Side-chain requirements of a minibinder against the ribosomal silencing factor RsfS

A tryptophan on a β-strand was the most distinctive residue of the site on bacterial RsfS, lying between a hydrophobic helical patch and loops bearing charged side chains. The starting design, a 77-residue minibinder, met this surface mainly with its second and third helices. All structures and effects on binding reported here came from computation, and none was measured.

Target sequence: MKKDEFNLILEDLHKRRIPGEIKKTVQILLDKKAEKITVLKLKGLSEMTDYLVICSGNSARQNKALADAVKDNLKKELQLQPLGCEGEKLSEWILVDYVDFIINIFSADWRKKFSLEKLWMDAKRYDFSPDF

Starting binder sequence: MKEVIKRIEELKEEAEKNGFESMGKSAQFYGEAAEIVKNSDEFSKEEKELMKDFLQGVAKMIGPRLEKRIKKKKENQ

Predicted structure:
């Protein structure tokens, strides 16, 4: 049951017309059990980046682990390194800047307080999390 | 936090002056986040200090990111 749901999310991810490095990022986050994985397409709305990837861990420790997993795997598999990474000390809001996409890892409370989804409510939105 | 807010406002104004309205929107968002943290009793002194560092680092990345994206756009001309 949970495995079948996970596979359906992966099939949906691979069908979407989004860049491969973003698909890889979402796959890494899914594998590490990140919650509420959202991708916002800013291409055509903003010159600052093309995509935002937003997700949550269930703790500051998990948020840090998610950021580490993304950085390690994108370096190993795609030879991508970020322009910068901020927020790891507190780990309530971690930002990893890959220039053409930016990853934001929030605790649930901070995600609500500093909502990028609200800021970019007009952007095309993709959700890659189980519906529970 | 006053210095971070001032820096973000300068970036917003420079972006708007150069026709990058969406950069201005992003800068405004981070400035509002800074004001919330500065003015709220919900955050400890330590959290406020770490958020100041976070926002300062984010602000430092905005310019270099935009420069890379502008250069890439011209090369794809």

Every mutation was made in the binder, and each mutant was built from and compared with the best design up to that point, termed the incumbent.

1. According to the prediction, the Y30F/V37R mutant bound far worse than the starting design, which remained the incumbent. Binder Tyr30 had rested against target Trp93, and Val37 against target Phe114. The mutant could not be placed reliably, so its contacts were unknown. A long, charged arginine may have suited the hydrophobic patch poorly, although the lost tyrosine hydroxyl could also have mattered.

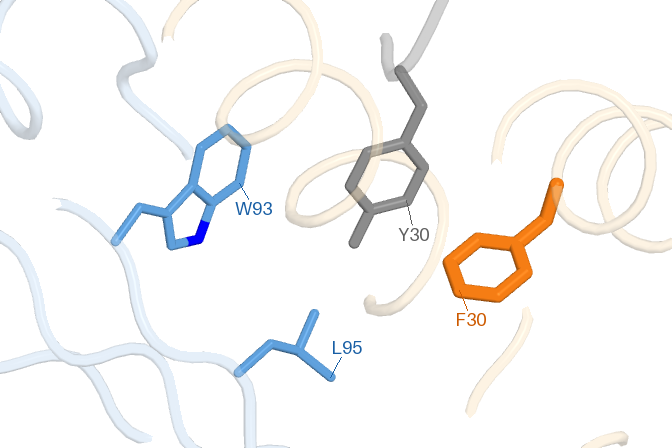
Y30F superposed near target Trp93 and Leu95, with the old side chain gray, the new one orange and target residues blue. These views use one predicted model apiece and draw its polar contacts as dashes; a bond that most other predictions lack is treated as absent in the text.

2. For M23I/R69M, the model indicated improved binding, and this mutant became the incumbent. Binder Ile23 kept the methionine's contact with target Met48. Binder Arg69 had formed salt bridges to target Asp50 and Asp100 and a hydrogen bond to the backbone of target Glu47, whereas Met69 merely lay against that glutamate. The contacts did not explain the gain, but those salt bridges were evidently dispensable.

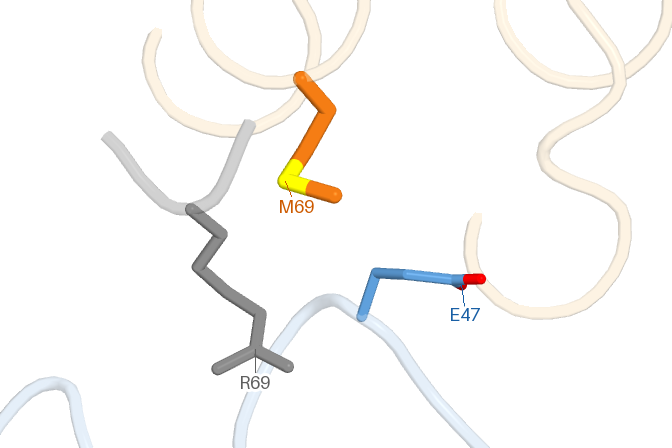
R69M superposed beside target Glu47.

3. After S26D/F43Y/E47Q, the binder showed approximate parity in predicted affinity with the incumbent, which was retained. Binder Asp26, like the serine before it, only grazed the target. Binder Tyr43 kept the contact with target Trp110 but not Lys113, and binder Gln47 still met target Leu90. Small gains and losses elsewhere may have cancelled.

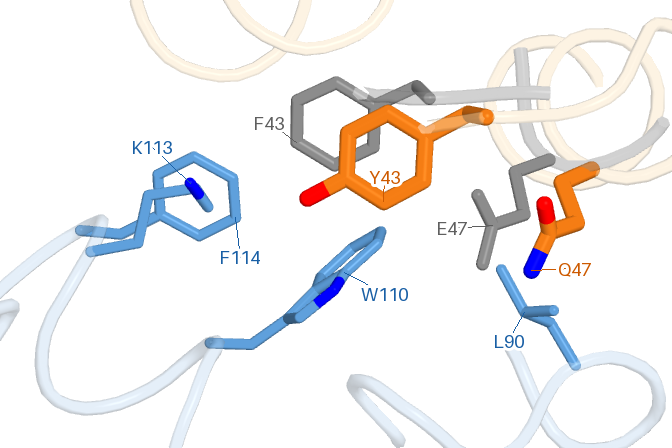
F43Y and E47Q with target Leu90, Trp110, Lys113 and Phe114.

4. The F29L/A33G mutant's computed affinity decreased sharply, and it was discarded without a dependable bound structure. Binder Phe29 had spanned target Trp93, Phe114, Ser115, Leu116 and Leu119, while Ala33 also touched Phe114. Leucine offers less surface than a phenyl ring, and glycine both removes a methyl group and destabilizes helices, so either could have loosened this hydrophobic cluster.

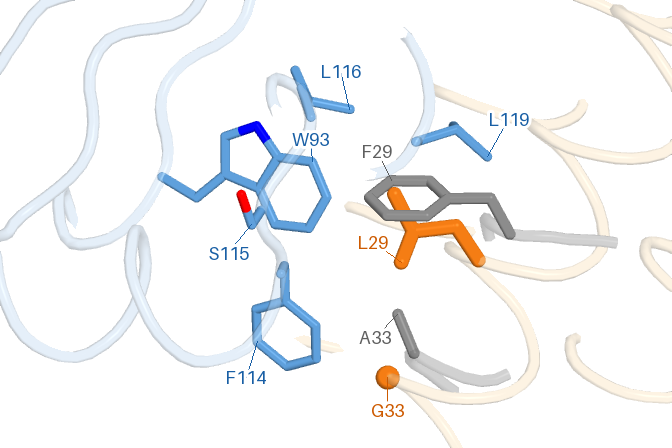
F29L and A33G with target Trp93, Phe114, Leu116 and Leu119.

5. L50Y/M61F left modelled binding essentially as it was, and the incumbent stood. Binder Tyr50 kept the leucine's contacts with target Lys89 and Leu90 and added hydrogen bonds to the backbone of Gly87, Glu92 and Trp93. Binder Phe61, however, retained target Leu95 while losing Asp97 and Ile102, and binder Glu47 came close to the like-charged target Glu92. These changes may have offset the new hydrogen bonds.

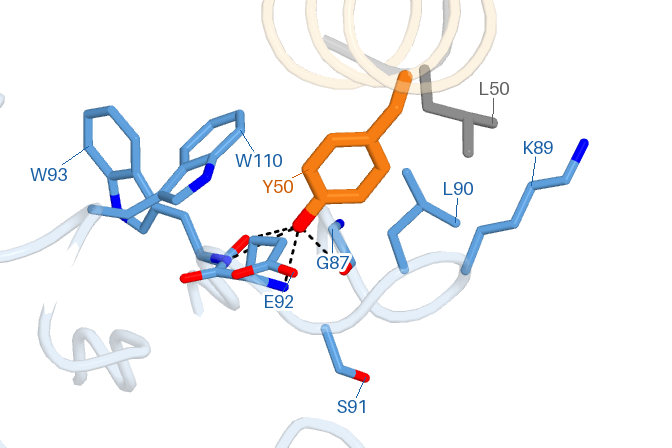
L50Y with target Gly87, Lys89, Leu90, Glu92 and Trp93.

6. The F29M/R65E mutant was predicted to bind far worse and was set aside. Binder Met29 still reached target Trp93, Leu116 and Leu119, but no longer Phe114 or Ser115. Binder Glu65 stayed against target Met48 but lost the arginine's salt bridge to Asp97, which it would be expected to repel. Both reduced hydrophobic coverage and charge reversal were plausible causes.

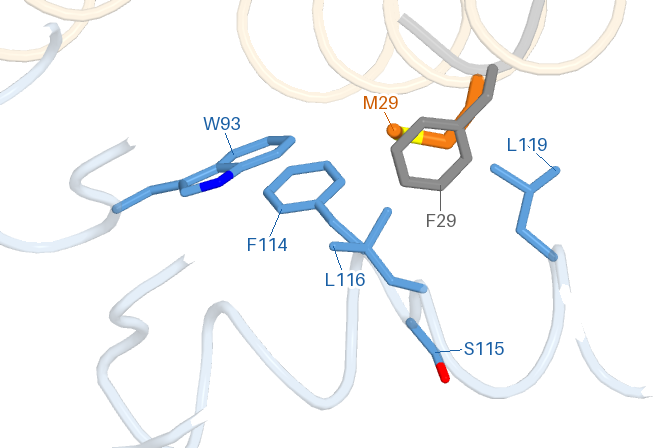
F29M with target Trp93, Phe114, Ser115, Leu116 and Leu119.

7. Model output for S22E/V58T/M61V showed severely impaired binding, and the incumbent was kept. Binder Ser22 had hydrogen-bonded to target Glu47 and the backbone of Leu45; Glu22 touched Leu45, Ser46 and Trp120 but made neither bond. Binder Val61 fell short of target Leu95 and Ile102, which methionine had reached, while position 58 remained marginal. Both β-branched replacements may also have strained the third helix.

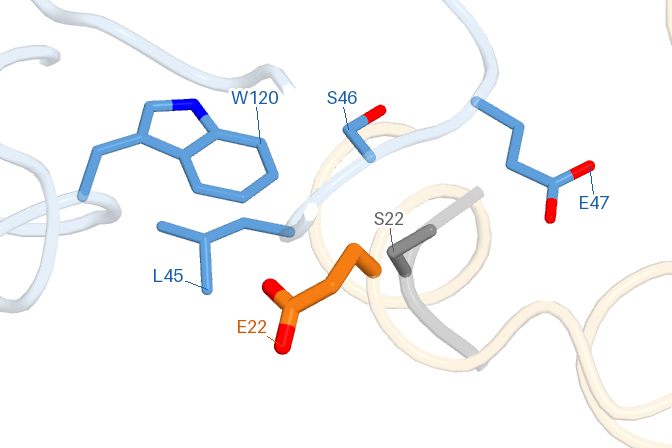
S22E with target Leu45, Ser46, Glu47 and Trp120.

8. With V37I/E47A/D53N came a large loss in predicted affinity, and the mutant, whose placement was uncertain, was dropped. Binder Val37 had contacted target Phe114 and binder Glu47 target Leu90, while Asp53 only brushed target Glu86. Isoleucine may have crowded the phenylalanine, or alanine left the leucine uncovered, but the contacts gave no clear explanation.

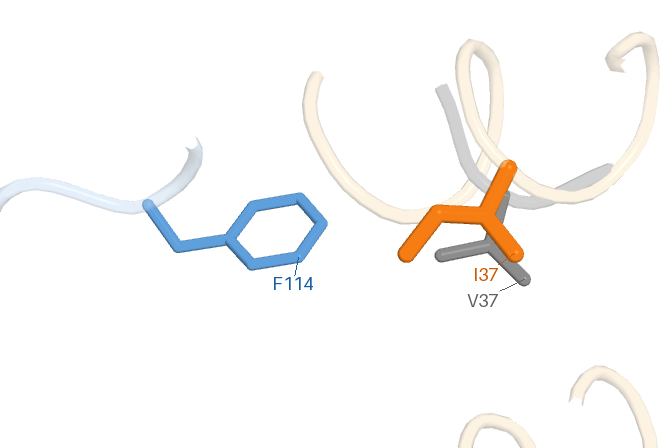
V37I superposed beside target Phe114.

9. The K25A/D53F mutant's modelled affinity fell steeply, no credible complex emerged, and the incumbent stayed. Binder Lys25 had lain along target Leu119 and Trp120 and hydrogen-bonded to the Leu119 backbone. Alanine has neither the aliphatic reach nor the amino group for this dual role. A bulky phenylalanine at position 53, near target Glu86, may have added to the cost.

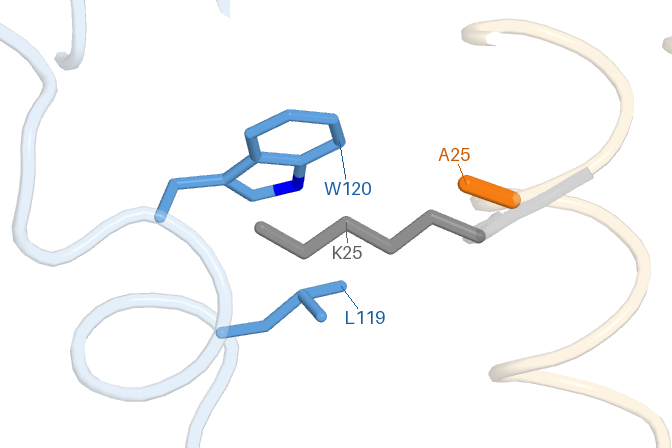
K25A with target Leu119 and Trp120.

10. F43Y/E47Q/M69Q strengthened predicted binding, and the mutant became the incumbent, carrying Ile23 with it. Binder Tyr43, Gln47 and Gln69 contacted target Trp110, Leu90 and Glu47, respectively, much as their predecessors had. Elsewhere, binder Ala33 gained target Trp93 and Val37 gained Trp110, suggesting closer seating of the second helix, though binder Ser22 lost its bond to target Glu47. Mutant 3 had shared F43Y and E47Q without benefit, so either Gln69 helped here or Asp26 had masked a gain there.

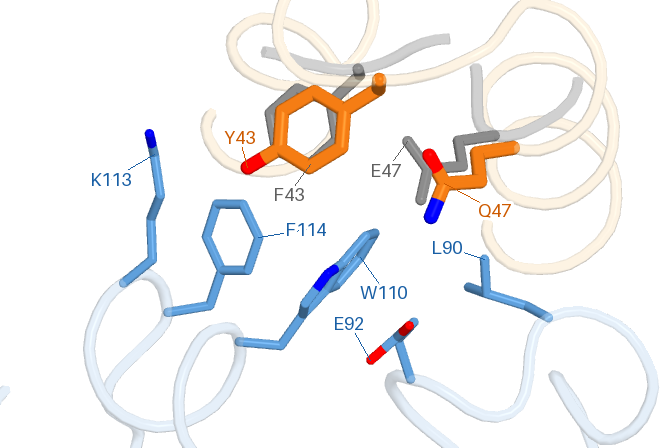
F43Y and E47Q with target Leu90, Glu92, Trp110, Lys113 and Phe114.

11. According to the prediction, S22I/E42S/Y43G bound far worse than the incumbent; it had no trustworthy bound arrangement and was not retained. The mutations removed the binder hydroxyl that had bonded to the backbone of target Leu45, the carboxylate paired with target Lys113, and the ring against target Trp110. With both ends of the second helix affected, the loss could not be assigned to one position.

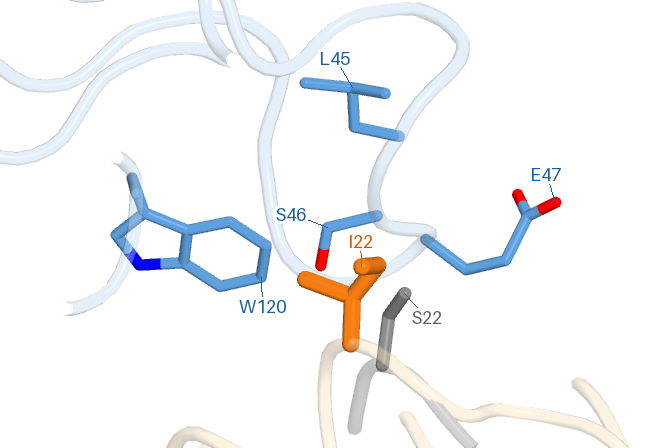
S22I superposed near target Leu45, Ser46, Glu47 and Trp120.

12. For Y43L/F54R, the model reported greatly impaired binding and no reliable placement, leaving the incumbent unchanged. Binder Phe54 had lain against target Glu86, Trp93 and Leu95. Arginine might in principle pair with the glutamate, but would bring charge onto an otherwise hydrophobic strand surface. Binder Leu43 also lacked the ring that had met target Trp110.

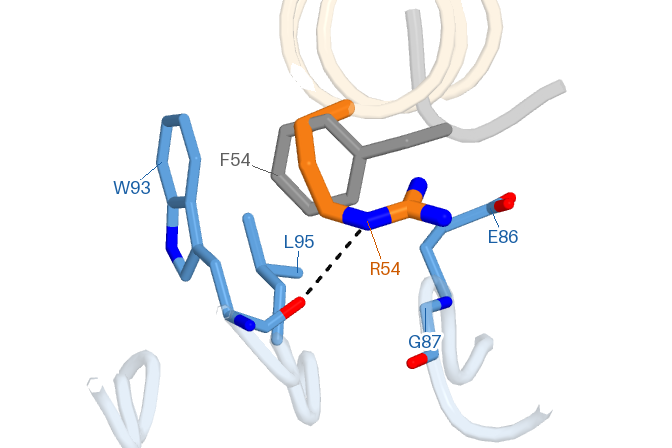
F54R with target Glu86, Gly87, Trp93 and Leu95.

13. After I36L/Y43F/F54A, the binder suffered a large loss in computed affinity and could not be positioned with confidence, so the mutant was rejected. Phenylalanine at position 43 had served in earlier incumbents, and I36L was a conservative exchange beside target Phe114. Suspicion therefore fell mainly on binder Ala54, too small to cover target Trp93 and Leu95, although it was not tested alone.

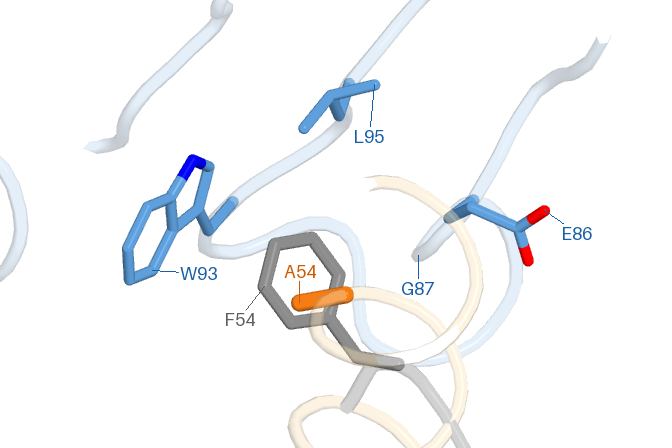
F54A superposed near target Glu86, Gly87, Trp93 and Leu95.

14. The I23T/Y30H/F54I mutant's predicted affinity dropped markedly, its binding mode was unresolved, and it too was discarded. Binder Ile23 had contacted target Glu47 and Met48, while Tyr30 and Phe54 had shared target Trp93 and Leu95. Threonine and histidine are smaller and more polar than the residues they replaced, and isoleucine lacks a flat ring, so each probably offered a poorer hydrophobic fit.

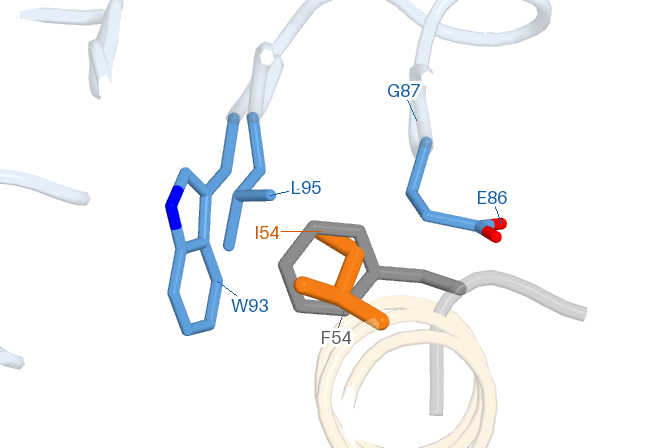
F54I with target Glu86, Gly87, Trp93 and Leu95.

15. D53E/G57L greatly weakened modelled binding and was not carried forward. Both original binder residues had only skimmed target Glu86. Glu53 made no consistent contact, whereas Leu57 now pressed against that glutamate. The contacts did not account for so large a loss, though leucine may have crowded the carboxylate or shielded it from water where glycine had left room.

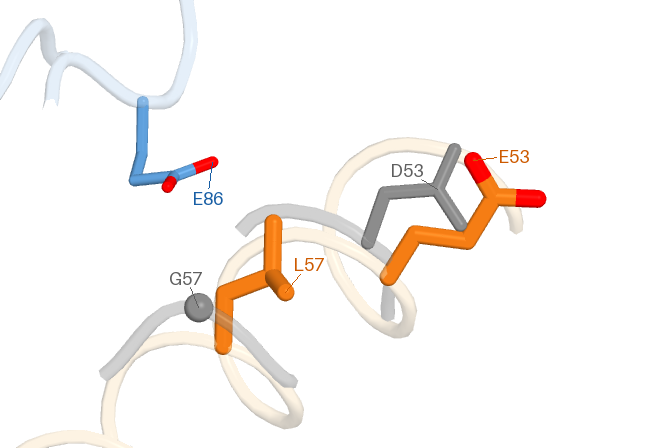
G57L and D53E beside target Glu86.

16. The L50E/F54M/R65K mutant was predicted to bind far worse, yielded no convincing complex, and left the incumbent in place. Binder Glu50 put a charge where leucine had met target Lys89 and Leu90, and Met54 removed the ring from target Trp93. Binder Lys65 preserved the positive charge but perhaps not the geometry with which arginine had engaged both target Asp97 and the Met48 backbone.

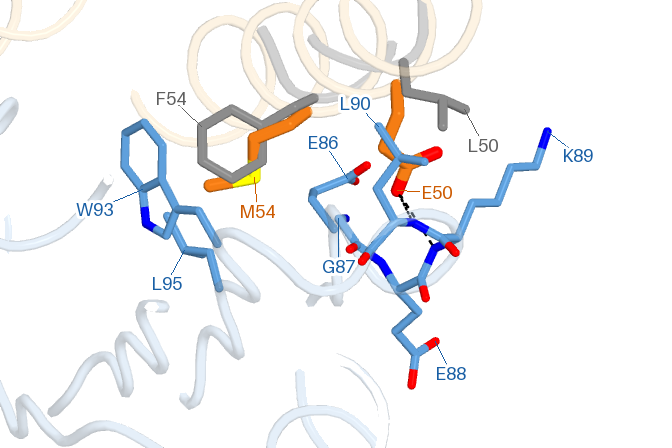
F54M and L50E with target Glu86, Lys89, Leu90, Trp93 and Leu95.

17. Model output for F20M/R65Q indicated much poorer binding, and the incumbent was retained. Binder Met20 did not sustain the phenylalanine's contact with target Glu47. Binder Gln65 still touched target Met48, but its backbone hydrogen bond moved from Met48 to target Glu47, and the salt bridge to Asp97 disappeared. Together with mutants 6 and 16, this suggested a preference for arginine, although no mutant isolated it.

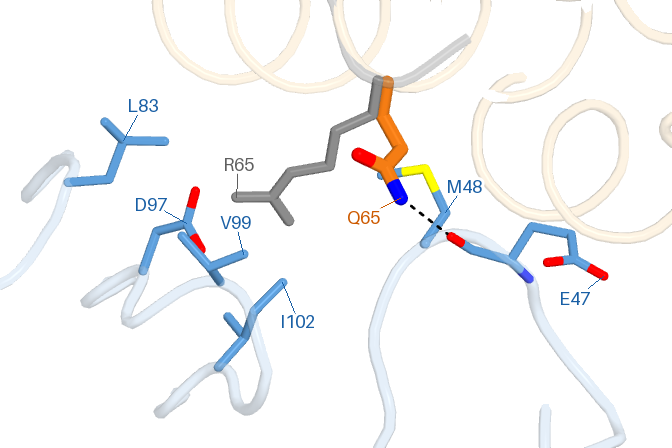
R65Q with target Glu47, Met48, Asp97, Val99 and Ile102.

18. With F29W/F54Y, the binder showed a large loss in predicted affinity, and neither mutation was kept. Binder Trp29 retained target Phe114, Leu116 and Leu119 but lost Trp93 and Ser115. Binder Tyr54 preserved the phenylalanine's contacts and added a hydrogen bond to target Trp93, yet binder Ala33 parted from that tryptophan and Met61 from target Met48 and Ile102. The larger rings may have displaced their neighbours, suggesting that shape mattered beyond aromaticity.

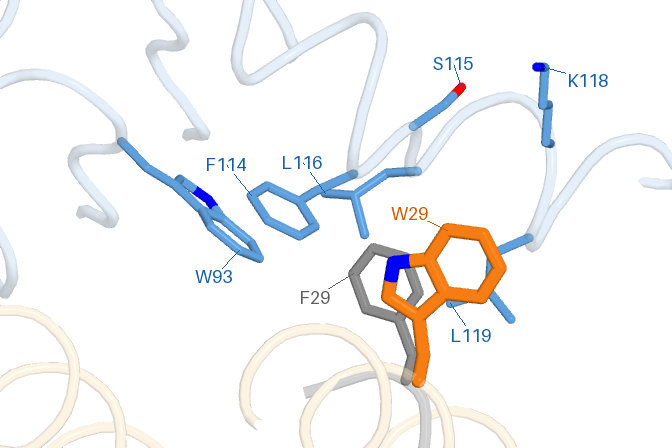
F29W with target Trp93, Phe114, Ser115, Leu116 and Leu119.

The best design overall was mutant 10, which differed from the start by M23I, F43Y, E47Q and R69Q. It was predicted to bind far better than the starting design, with a confidently modelled interface.

Final binder sequence: MKEVIKRIEELKEEAEKNGFESIGKSAQFYGEAAEIVKNSDEYSKEQKELMKDFLQGVAKMIGPRLEKQIKKKKENQ

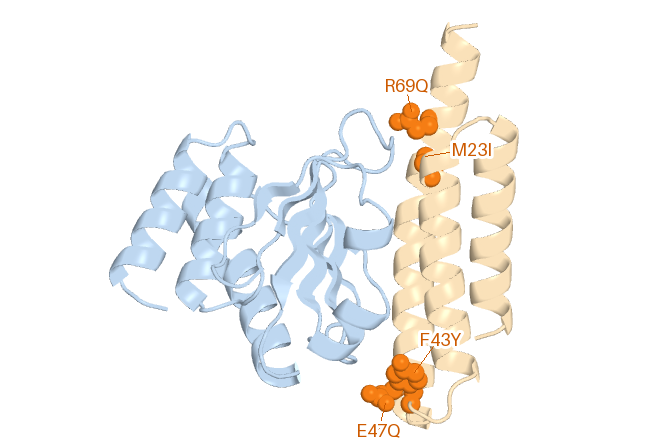
The final complex, with the target pale blue, the binder pale orange and the side chains that differ from the start as orange spheres.

Because mutations were always made in combination, the preferences of this target could only be inferred. The predictions favored a closely fitted hydrophobic core around target Trp93, Leu95 and Phe114, supplied by binder Phe29, Tyr30 and Phe54 and flanked by the compact Ala33 and Val37. They also favored an aromatic residue at binder position 43 against target Trp110, leucine or tyrosine at 50 against Leu90, and hydrophobic side chains at 23 and 61 near Met48, the latter larger than valine.

Around this core, the predictions favored a small hydrogen-bonding serine at binder position 22 for the target Leu45 backbone, lysine at 25 along Leu119 and Trp120, and arginine at 65 for Asp97. Neutral glutamine was accommodated at binder positions 47 and 69. The changes to avoid, on this computed evidence, were replacing either core phenylalanine, even with another aromatic residue, introducing charge at 37, 50 or 54, and adding bulk at 53 or 57 opposite target Glu86.